# Case Study: A Nanobody Against the Chemoreceptor Deamidase CheD

The target is the probable chemoreceptor glutamine deamidase CheD from Candidatus Edwardsbacteria.

Target sequence: MSDQLIVKIADYKTARSPAIITTHGLGSCLAIIIYDPQMKTGGLAHVMLPEPDLARNQSNPAKFVTTALKELIQSLEGMGCSRIRMVSKLVGGANMFSKLLNSGKTSYSNIGQRNTLQAKQELNNYGIPVVAEDTGADYGRSVEFLTSSGTVVVHSFKAGMKEL

Starting nanobody, with residues numbered sequentially along the chain: EVQLQESGGGLVQAGGSLRLSCAASGRSVSDLNMGWFRQAPGKEREFVAEIQPYTDYTYYADSVKGRFTISRDNAKNTVYLQMNSLKPEDTAVYYCAAVTTDIYSPDYWGQGTQVTVSS

The predicted pose of the binder on its target:
């Protein structure tokens, strides 16, 4: 039996294989998943904002892409993971309001898009490739991350089930 | 189900201020992505401001940054749009909207309130 972990908004968790790390309610928030396939160890952060400057209360580093990613990577390195082996997958970052525009196109960048772009920039700076993503669009998502394989299962009503 | 009712629109001179209210029922405003949109005659609806669920984080269209403030009052289950330094180009019907972060959710709209800024 795999361990079951639930990551709530503005939080992160790490686990060795076998574990399933789940998070729900990904609208404009972003799930950042990092996995070392040799160690079969990874983590998931559920972040809300790109960087601390965008919030008055900055006391929780897991709220922000920049600070959560730093902590997640450091935690995984403390578990024996190697940054050069790490890969990442991104889920979420929707523009929940874009479906409300008459044209059906987003003409406006929102926090979901900014979260995704910030995560890609930070991961590039760390040298960690984003090997899969299910980001953007205008609907909510839930995620199950399986540390045994690195598989990420994304659930959404509009797009169904998708494996990354 | 969520019902949204806007109020506070009207006629105001350029440079003036106006506060719009969006009273919600059926769900707590703290659980909803809530925001304001506007539509001027002959133009596409555009985003104005958004407030995230569970936080005080707000986001604004570039055209209103520094002039408009969105806020939430959980006790009154109401979202506000404070509009300062109004310009004639702010003239539009303003709509309150809400969506959830659930896997599937319907969109919720108010009926709109007219804001007219005279020069």
């Amino acid at each position: 039996m795999s361990d079951q972990l639930i990551v709530k908004i503005a939080d992160y968790k790490t686990a060795r294989s076998p574990a399933i790390i789940t998070t729900h309610g990904l609208g404009s928030c972003l799930a950042i998943i990092i996995y070392d396939p040799q160690m079969k160890t990874g983590g998931l952060a559920h972040v809300m904002l790109p960087e601390p400057d965008l919030a008055r209360n900055q006391s929780n580093p897991a709220k922000f892409v920049t600070t959560a990613l730093k902590e997640l990577i450091q935690s995984l390195e403390g578990m024996g993971c190697s940054r050069i082996r790490m890969v990442s997958k991104l889920v979420g970052g929707a523009n929940m309001f874009s479906k409300l525009l008459n044209s059906g196109k987003t003409s406006y960048s929102n926090i979901g898009q900014r979260n995704t772009l910030q995560a890609k920039q930070e991961l590039n700076n760390y040298g960690i490739p984003v090997v899969a993503e299910d980001t953007g669009a205008d609907y909510g998502r839930s995620v199950e991350f399986l540390t045994s394989s690195g598989t990420v299962v994304v659930h959404s009503f509009k797009a169904g089930m998708k494996e990354l | 189900e969520v019902q949204l009712q806007e109020s506070g629109g009207g006629l105001v001179q350029a440079g003036g201020s106006l506060r719009l209210s969006c009273a919600a029922s059926g769900r707590s405003v703290s659980d909803l992505n809530m925001g304001w949109f506007r539509q001027a005659p002959g133009k596409e609806r555009e985003f104005v401001a958004e407030i995230q669920p569970y936080t005080d984080y707000t986001y604004y269209a570039d055209s209103v940054k520094g002039r408009f403030t969105i806020s939430r009052d959980n006790a009154k289950n109401t979202v506000y749009l404070q509009m300062n330094s109004l310009k004639p180009e702010d003239t539009a019907v303003y709509y309150c909207a809400a969506v959830t972060t659930d896997i599937y959710s319907p969109d919720y709209w108010g009926q709109g309130t007219q804001v007219t800024v005279s020069s």

Every structure and binding outcome described here is computed by a structure prediction model, not measured in a laboratory.

## 1. V99Y

The first substitution, V99Y, falls in CDR3 of the binder, the loop that is often the most variable part of a nanobody. It replaces a compact aliphatic side chain with a large aromatic one carrying a hydroxyl. What Val99 touches beforehand cannot be stated, because the model offers no dependable placement of the starting design on CheD.

Computed binding goes down, and the starting design remains the incumbent. The variant has no reliable placement either, so there are no contacts from which to explain the loss.

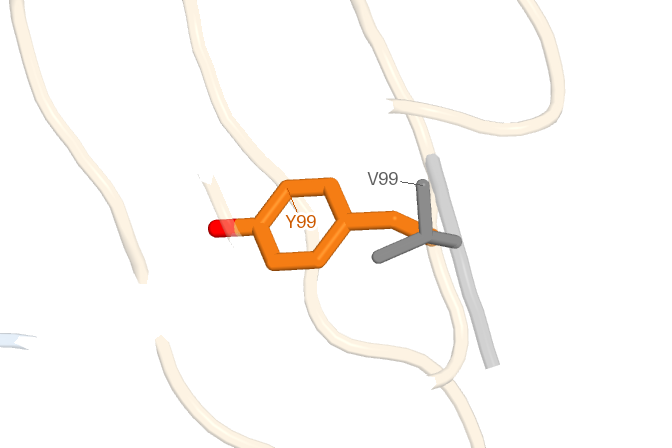
Close-up of V99Y, with the old side chain in gray and the new one in orange; target residues would be blue, but none lies close enough to be drawn. Throughout, dashed lines are the polar contacts of just the one model drawn; the description keeps to bonds found in a majority of the models.

## 2. G35L

This design returns to the incumbent and makes G35L, at the end of CDR1. Glycine has only a hydrogen for a side chain, while leucine brings a branched hydrophobic group. Gly35 has no assigned partner on the target, since the incumbent's placement is still uncertain.

The modelled interaction gets weaker, and the incumbent stays. Leu35 has no trustworthy contacts. Added bulk where there was none is a possible cause, but only an inference.

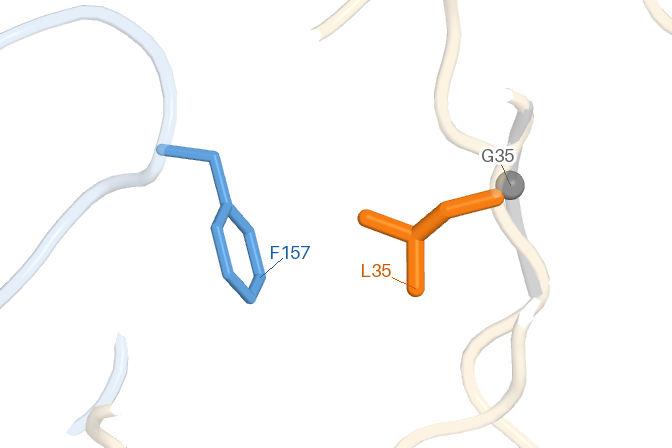
Close-up of G35L, with the old binder laid onto the new pose and the target's Phe157 drawn.

## 3. E50F

Glu50 sits at the start of CDR2, and E50F exchanges its negative charge for a flat aromatic ring. Such a ring can serve well against a greasy surface, whereas a carboxylate does better near polar or positively charged groups. Which of these Glu50 faces on CheD is unresolved in the incumbent.

The exchange lowers predicted binding, so Glu50 is kept. Phe50 gains no dependable contact, and the model leaves the reason open.

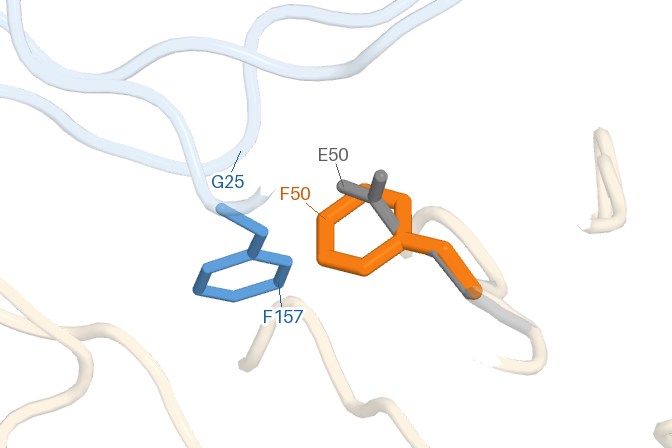
Close-up of E50F, with the old binder laid onto the new pose and the target's Gly25 and Phe157 drawn.

## 4. V99W

V99W revisits the CDR3 position of the first design, this time with tryptophan, the largest natural side chain. As before, the incumbent offers no reliable list of contacts for Val99.

Again the computed binding drops, and valine stays. No firm placement emerges for Trp99. Both large aromatics tried here do worse than valine, which makes size a reasonable suspect, though no contact confirms it.

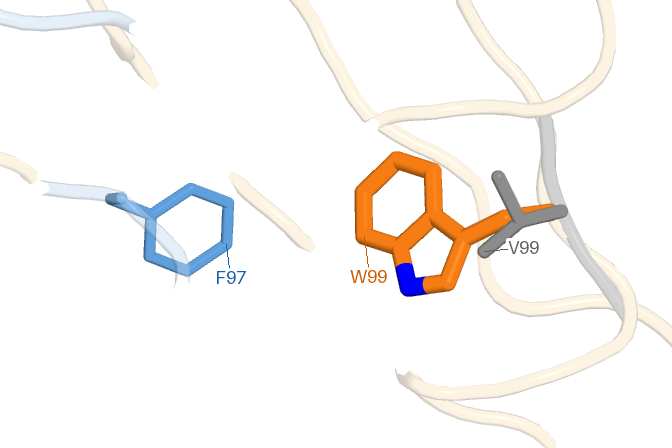
Close-up of V99W, with the old binder laid onto the new pose and the target's Phe97 drawn.

## 5. Q52W

In CDR2, Q52W swaps a flexible, polar amide side chain for a broad aromatic one. Glutamine can form hydrogen bonds through its amide; tryptophan offers mostly hydrophobic surface. The partners of Gln52 are not known with any confidence at this stage.

The result is a weaker modelled interaction, and the incumbent is unchanged. Trp52 is not placed reliably, so its contacts cannot account for the result.

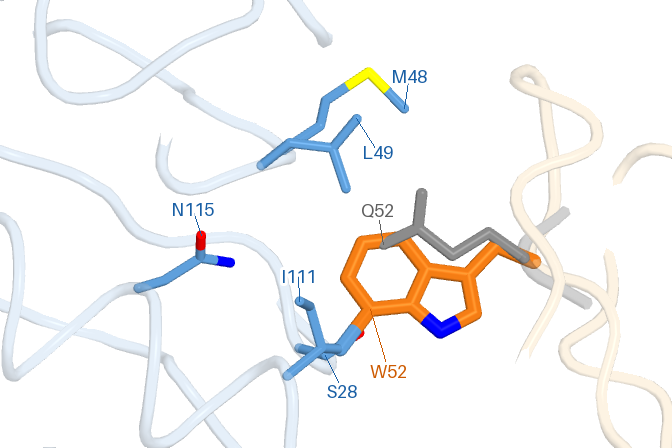
Close-up of Q52W, with the target's Ser28, Met48, Leu49, Ile111 and Asn115 drawn.

## 6. T55L

Thr55 is also in CDR2. T55L removes its hydroxyl and supplies a larger, wholly hydrophobic side chain. Nothing can be said about what Thr55 touches on CheD, for want of a settled pose.

Predicted binding falls, and threonine is retained. Leu55 shows no dependable contacts, and whether the lost hydroxyl or the added bulk matters more cannot be told.

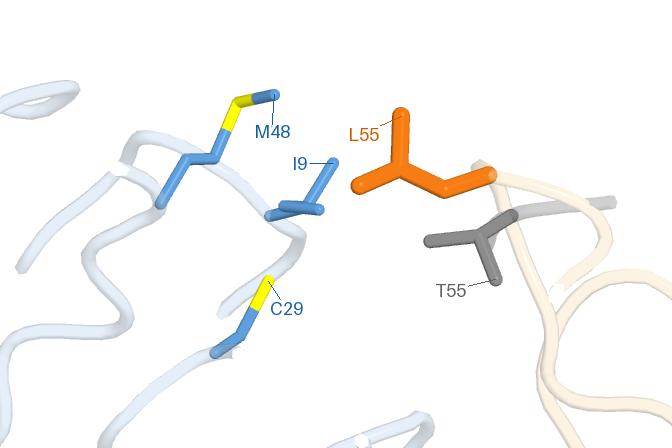
Close-up of T55L, with the old binder laid onto the new pose and the target's Ile9, Cys29 and Met48 drawn.

## 7. D107Q

Near the end of CDR3, D107Q replaces a short acidic side chain with a longer, neutral one. Both are polar, so the main differences are charge and length. Asp107 has no confidently assigned partner in the incumbent.

Here too computed binding decreases, and Asp107 stays. Loss of the negative charge may contribute, but with no reliable placement for Gln107 this remains a guess.

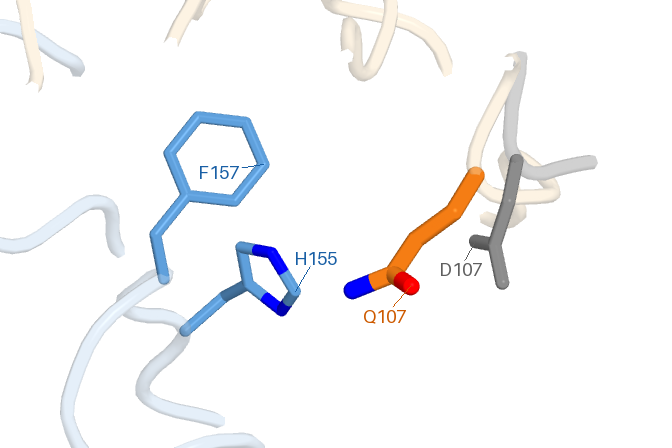
Close-up of D107Q, with the old binder laid onto the new pose and the target's His155 and Phe157 drawn.

## 8. V99T

V99T is a subtler test of the same CDR3 position. Threonine has nearly the shape of valine but carries a hydroxyl in place of one methyl group, so the substitution changes polarity far more than size. The contacts of Val99 are still undefined.

The modelled interaction weakens, and the incumbent holds. Thr99 has no confident contacts, but because size barely changes, a preference for a hydrophobic side chain is a plausible inference.

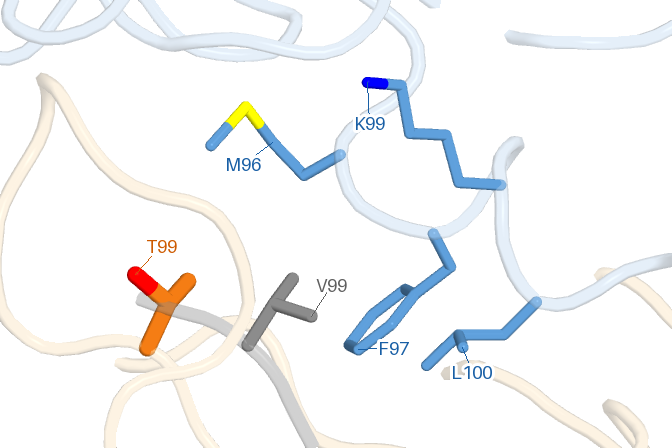
Close-up of V99T, with the target's Met96, Phe97, Lys99 and Leu100 drawn.

## 9. P106E

P106E lies in CDR3, next to Asp107. Proline is rigid and uncharged; glutamate is flexible and negatively charged. Pro106 has no known contact, as the incumbent is still without a dependable pose.

Predicted binding rises by a large margin, and the design with Glu106 becomes the incumbent. Glu106 makes only marginal contact with the target's Lys99. Attraction between opposite charges may help, but so slight a contact does not by itself explain so large a gain.

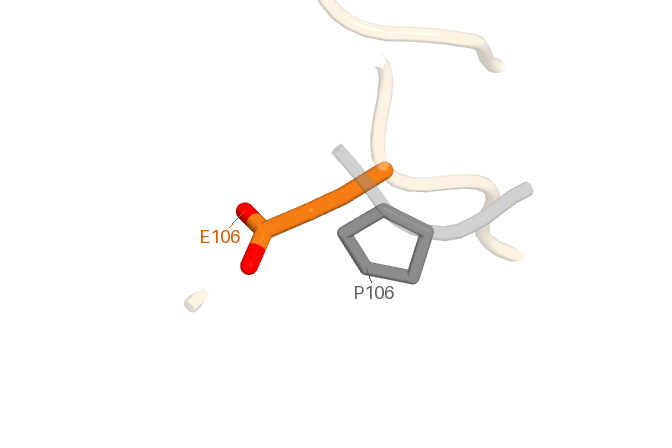
Close-up of P106E, old side chain in gray and new one in orange, with no target residue close enough to be drawn.

## 10. N33D

N33D, in CDR1, is made on the design that carries Glu106. Asparagine and aspartate are almost the same size, but aspartate bears a negative charge. In the incumbent, Asn33 rests against Met96 and Phe97 of the target.

Computed binding goes up, and Asp33 is carried forward together with Glu106. The new side chain lies against the same two residues, Met96 and Phe97, so the contacts do not show where the gain comes from. The added charge is the obvious difference, though no partner for it is seen.

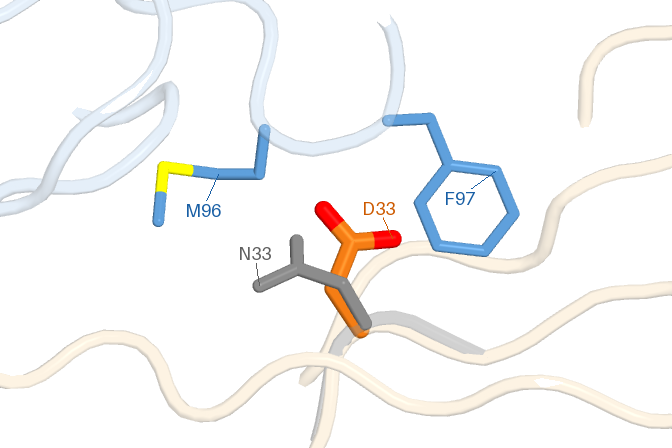
Close-up of N33D, with the target's Met96 and Phe97 drawn.

## 11. G35I

G35I places a branched hydrophobic side chain at the CDR1 position where leucine was tried earlier. Gly35 now has a visible neighbor: it just reaches the target's Phe97.

The modelled interaction becomes far weaker, and glycine stays. With Ile35 the model no longer finds a dependable pose at all. The likely reason is bulk: both larger side chains tried here lose to glycine, which suggests there is little room to spare.

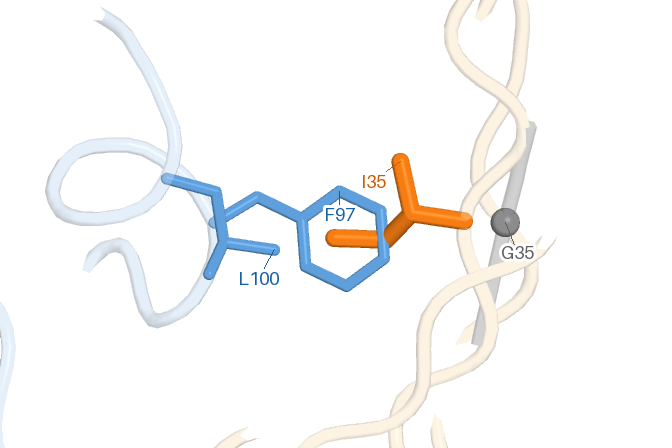
Close-up of G35I, with the variant laid onto the earlier design's pose and the target's Phe97 and Leu100 drawn.

## 12. V99M

V99M keeps position 99 hydrophobic but makes the side chain longer and more flexible. In the incumbent, Val99 is well buried in contacts, meeting Met96, Phe97, Lys99 and Leu100 of the target.

Computed binding drops sharply, and Val99 is retained. Met99 still touches Met96, Phe97 and Lys99 but loses Leu100. Elsewhere, the binder's Thr101 picks up Gly27 while its Thr55 loses Leu49. A longer side chain may fit this spot less well, though these modest shifts do not fully explain so large a loss.

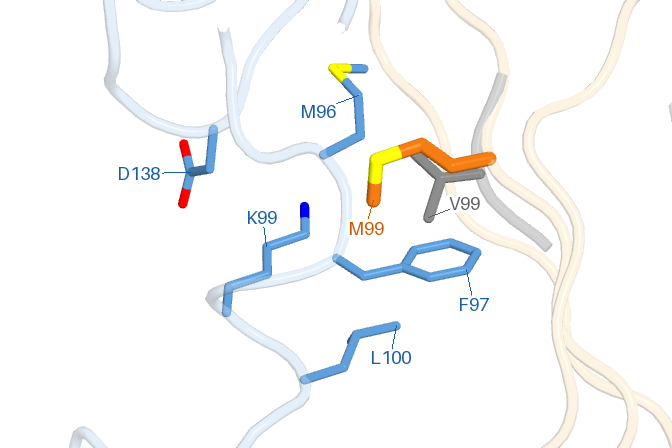
Close-up of V99M, with the target's Met96, Phe97, Lys99, Leu100 and Asp138 drawn.

## 13. Q52L

Q52L returns to the CDR2 position where tryptophan was tried. Gln52 hydrogen-bonds to the target's Ser28 and lies against Ile111. Leucine cannot make that hydrogen bond, but it is hydrophobic throughout.

Predicted binding improves, and Leu52 joins Glu106 and Asp33 in the new incumbent. Leu52 keeps the contact with Ile111 and gives up the bond to Ser28. Around it, the binder's Glu50 exchanges a hydrogen bond to Tyr108 for one to Ser109, Thr101 gains Gly27, and Thr55 loses Leu49. A plausible reason is that an aliphatic side chain suits Ile111 better than a polar amide does.

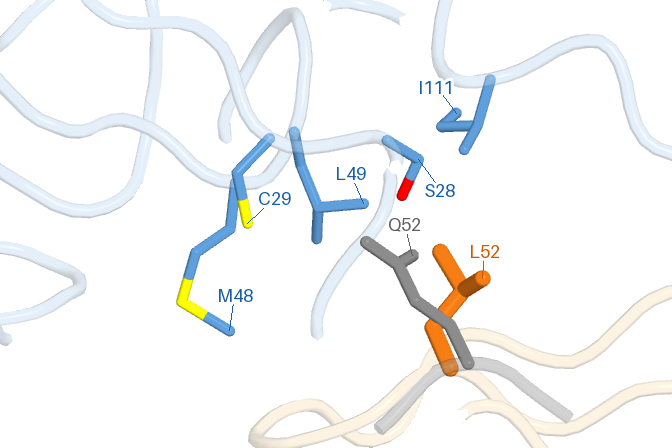
Close-up of Q52L, with the target's Ser28, Cys29, Met48, Leu49 and Ile111 drawn.

## 14. D33V

D33V, in CDR1, trades the acidic side chain for a small hydrophobic one. Asp33 lies against the target's Phe97, an aromatic residue that valine might be expected to suit.

Instead, the computed binding falls steeply, and Asp33 stays. Val33 touches both Met96 and Phe97, so contact has not been lost. The inference is that the polar, charged character of this residue matters more than the hydrophobic surface it covers.

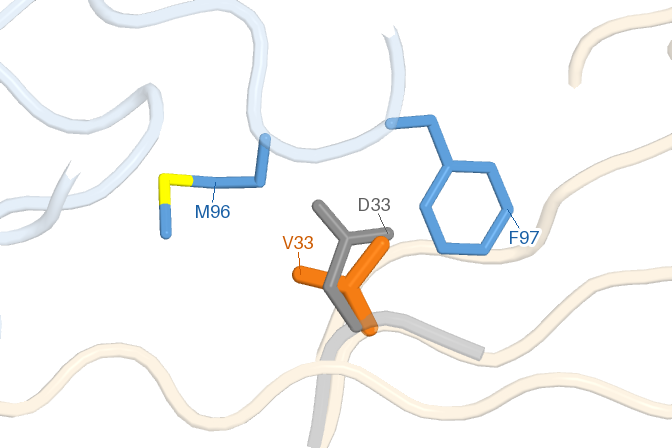
Close-up of D33V, with the target's Met96 and Phe97 drawn.

## 15. E50W

E50W puts a large aromatic side chain at the CDR2 position where phenylalanine was tried. Glu50 does two jobs in the incumbent: it lies against Phe97 and hydrogen-bonds to Ser109 of the target.

The modelled interaction is much weaker, and Glu50 is kept. Trp50 covers Phe97 and Leu100, but the bond to Ser109 is gone. The binder's Asp33 and Phe37 both lose Phe97, Tyr59 moves from Tyr108 to Phe97, and the backbone of Arg45 gains a hydrogen bond to Asn102. Losing the acidic group and its hydrogen bond is the likeliest cause, with added bulk perhaps disturbing the neighbors.

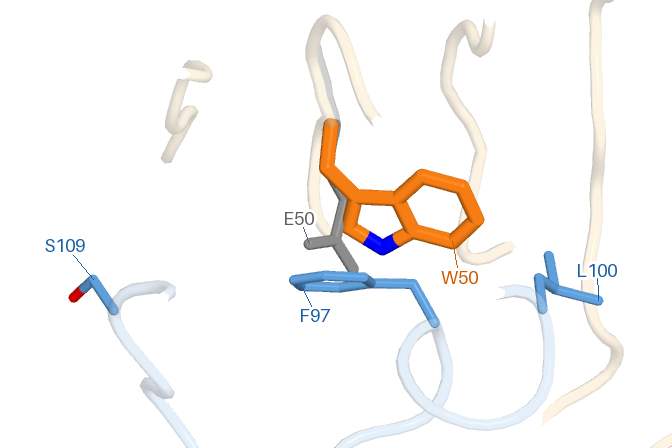
Close-up of E50W, with the target's Phe97, Leu100 and Ser109 drawn.

## The best design

The best design carries P106E/N33D/Q52L. Its computed binding is far above that of the starting nanobody, and the model now places it with confidence.

Final nanobody: EVQLQESGGGLVQAGGSLRLSCAASGRSVSDLDMGWFRQAPGKEREFVAEILPYTDYTYYADSVKGRFTISRDNAKNTVYLQMNSLKPEDTAVYYCAAVTTDIYSEDYWGQGTQVTVSS

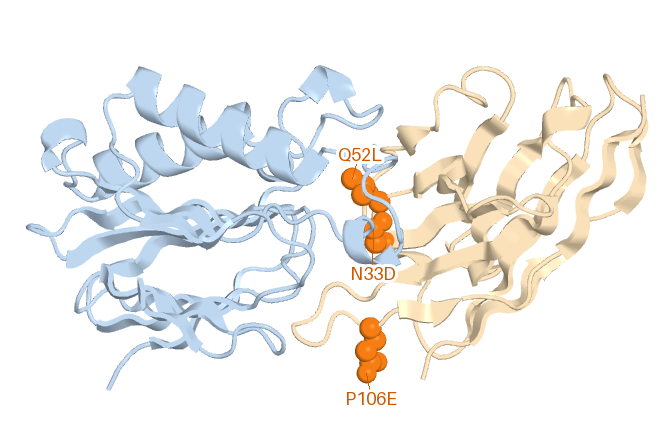
The whole final complex, with the target in pale blue, the binder in pale orange and the side chains that differ from the start shown as orange spheres.

## What this target wants from a binder

The predictions favor a binder centered on the target's Phe97, with hydrophobic contacts flanked by well-placed polar and acidic groups.

Position 99 favors valine. It meets Met96, Phe97, Lys99 and Leu100, and tyrosine, tryptophan, threonine and methionine all do worse. A compact hydrophobic side chain seems best; avoid both bulk and added polarity.

Position 35 favors glycine, since leucine and isoleucine both lose.

Position 50 favors glutamate, which combines contact with Phe97 and a hydrogen bond to Ser109. Phenylalanine and tryptophan both lose, so aromatic bulk is best avoided.

Position 33 favors aspartate over asparagine, and strongly over valine, even though all three touch Phe97. Hydrophobic contact alone is a poor guide here.

Position 52 favors leucine against Ile111. Tryptophan lost to the original glutamine, though in a design without a dependable pose, so that warning against bulk is weaker.

At the end of CDR3, glutamate at 106 brings the largest gain, for reasons the contacts leave mostly unexplained. Aspartate at 107, which touches Lys99 and Leu100 in the final model, is preferred to glutamine. Acidic side chains near Lys99 therefore look favorable.

At position 55, threonine, beside Met48, is preferred to leucine.

Other contacts were never varied, so their importance is only suggested. Tyr57 reaches Leu49, Leu54 and Ile111 and hydrogen-bonds to Arg114, while Tyr59 lies against Tyr108 and Ser109. In CDR3, Ile103 pairs backbone to backbone with Phe157, and Ser105 hydrogen-bonds to Lys99 through its backbone and to the backbone of Gly140 through its side chain. Keeping these residues while varying others is the cautious course.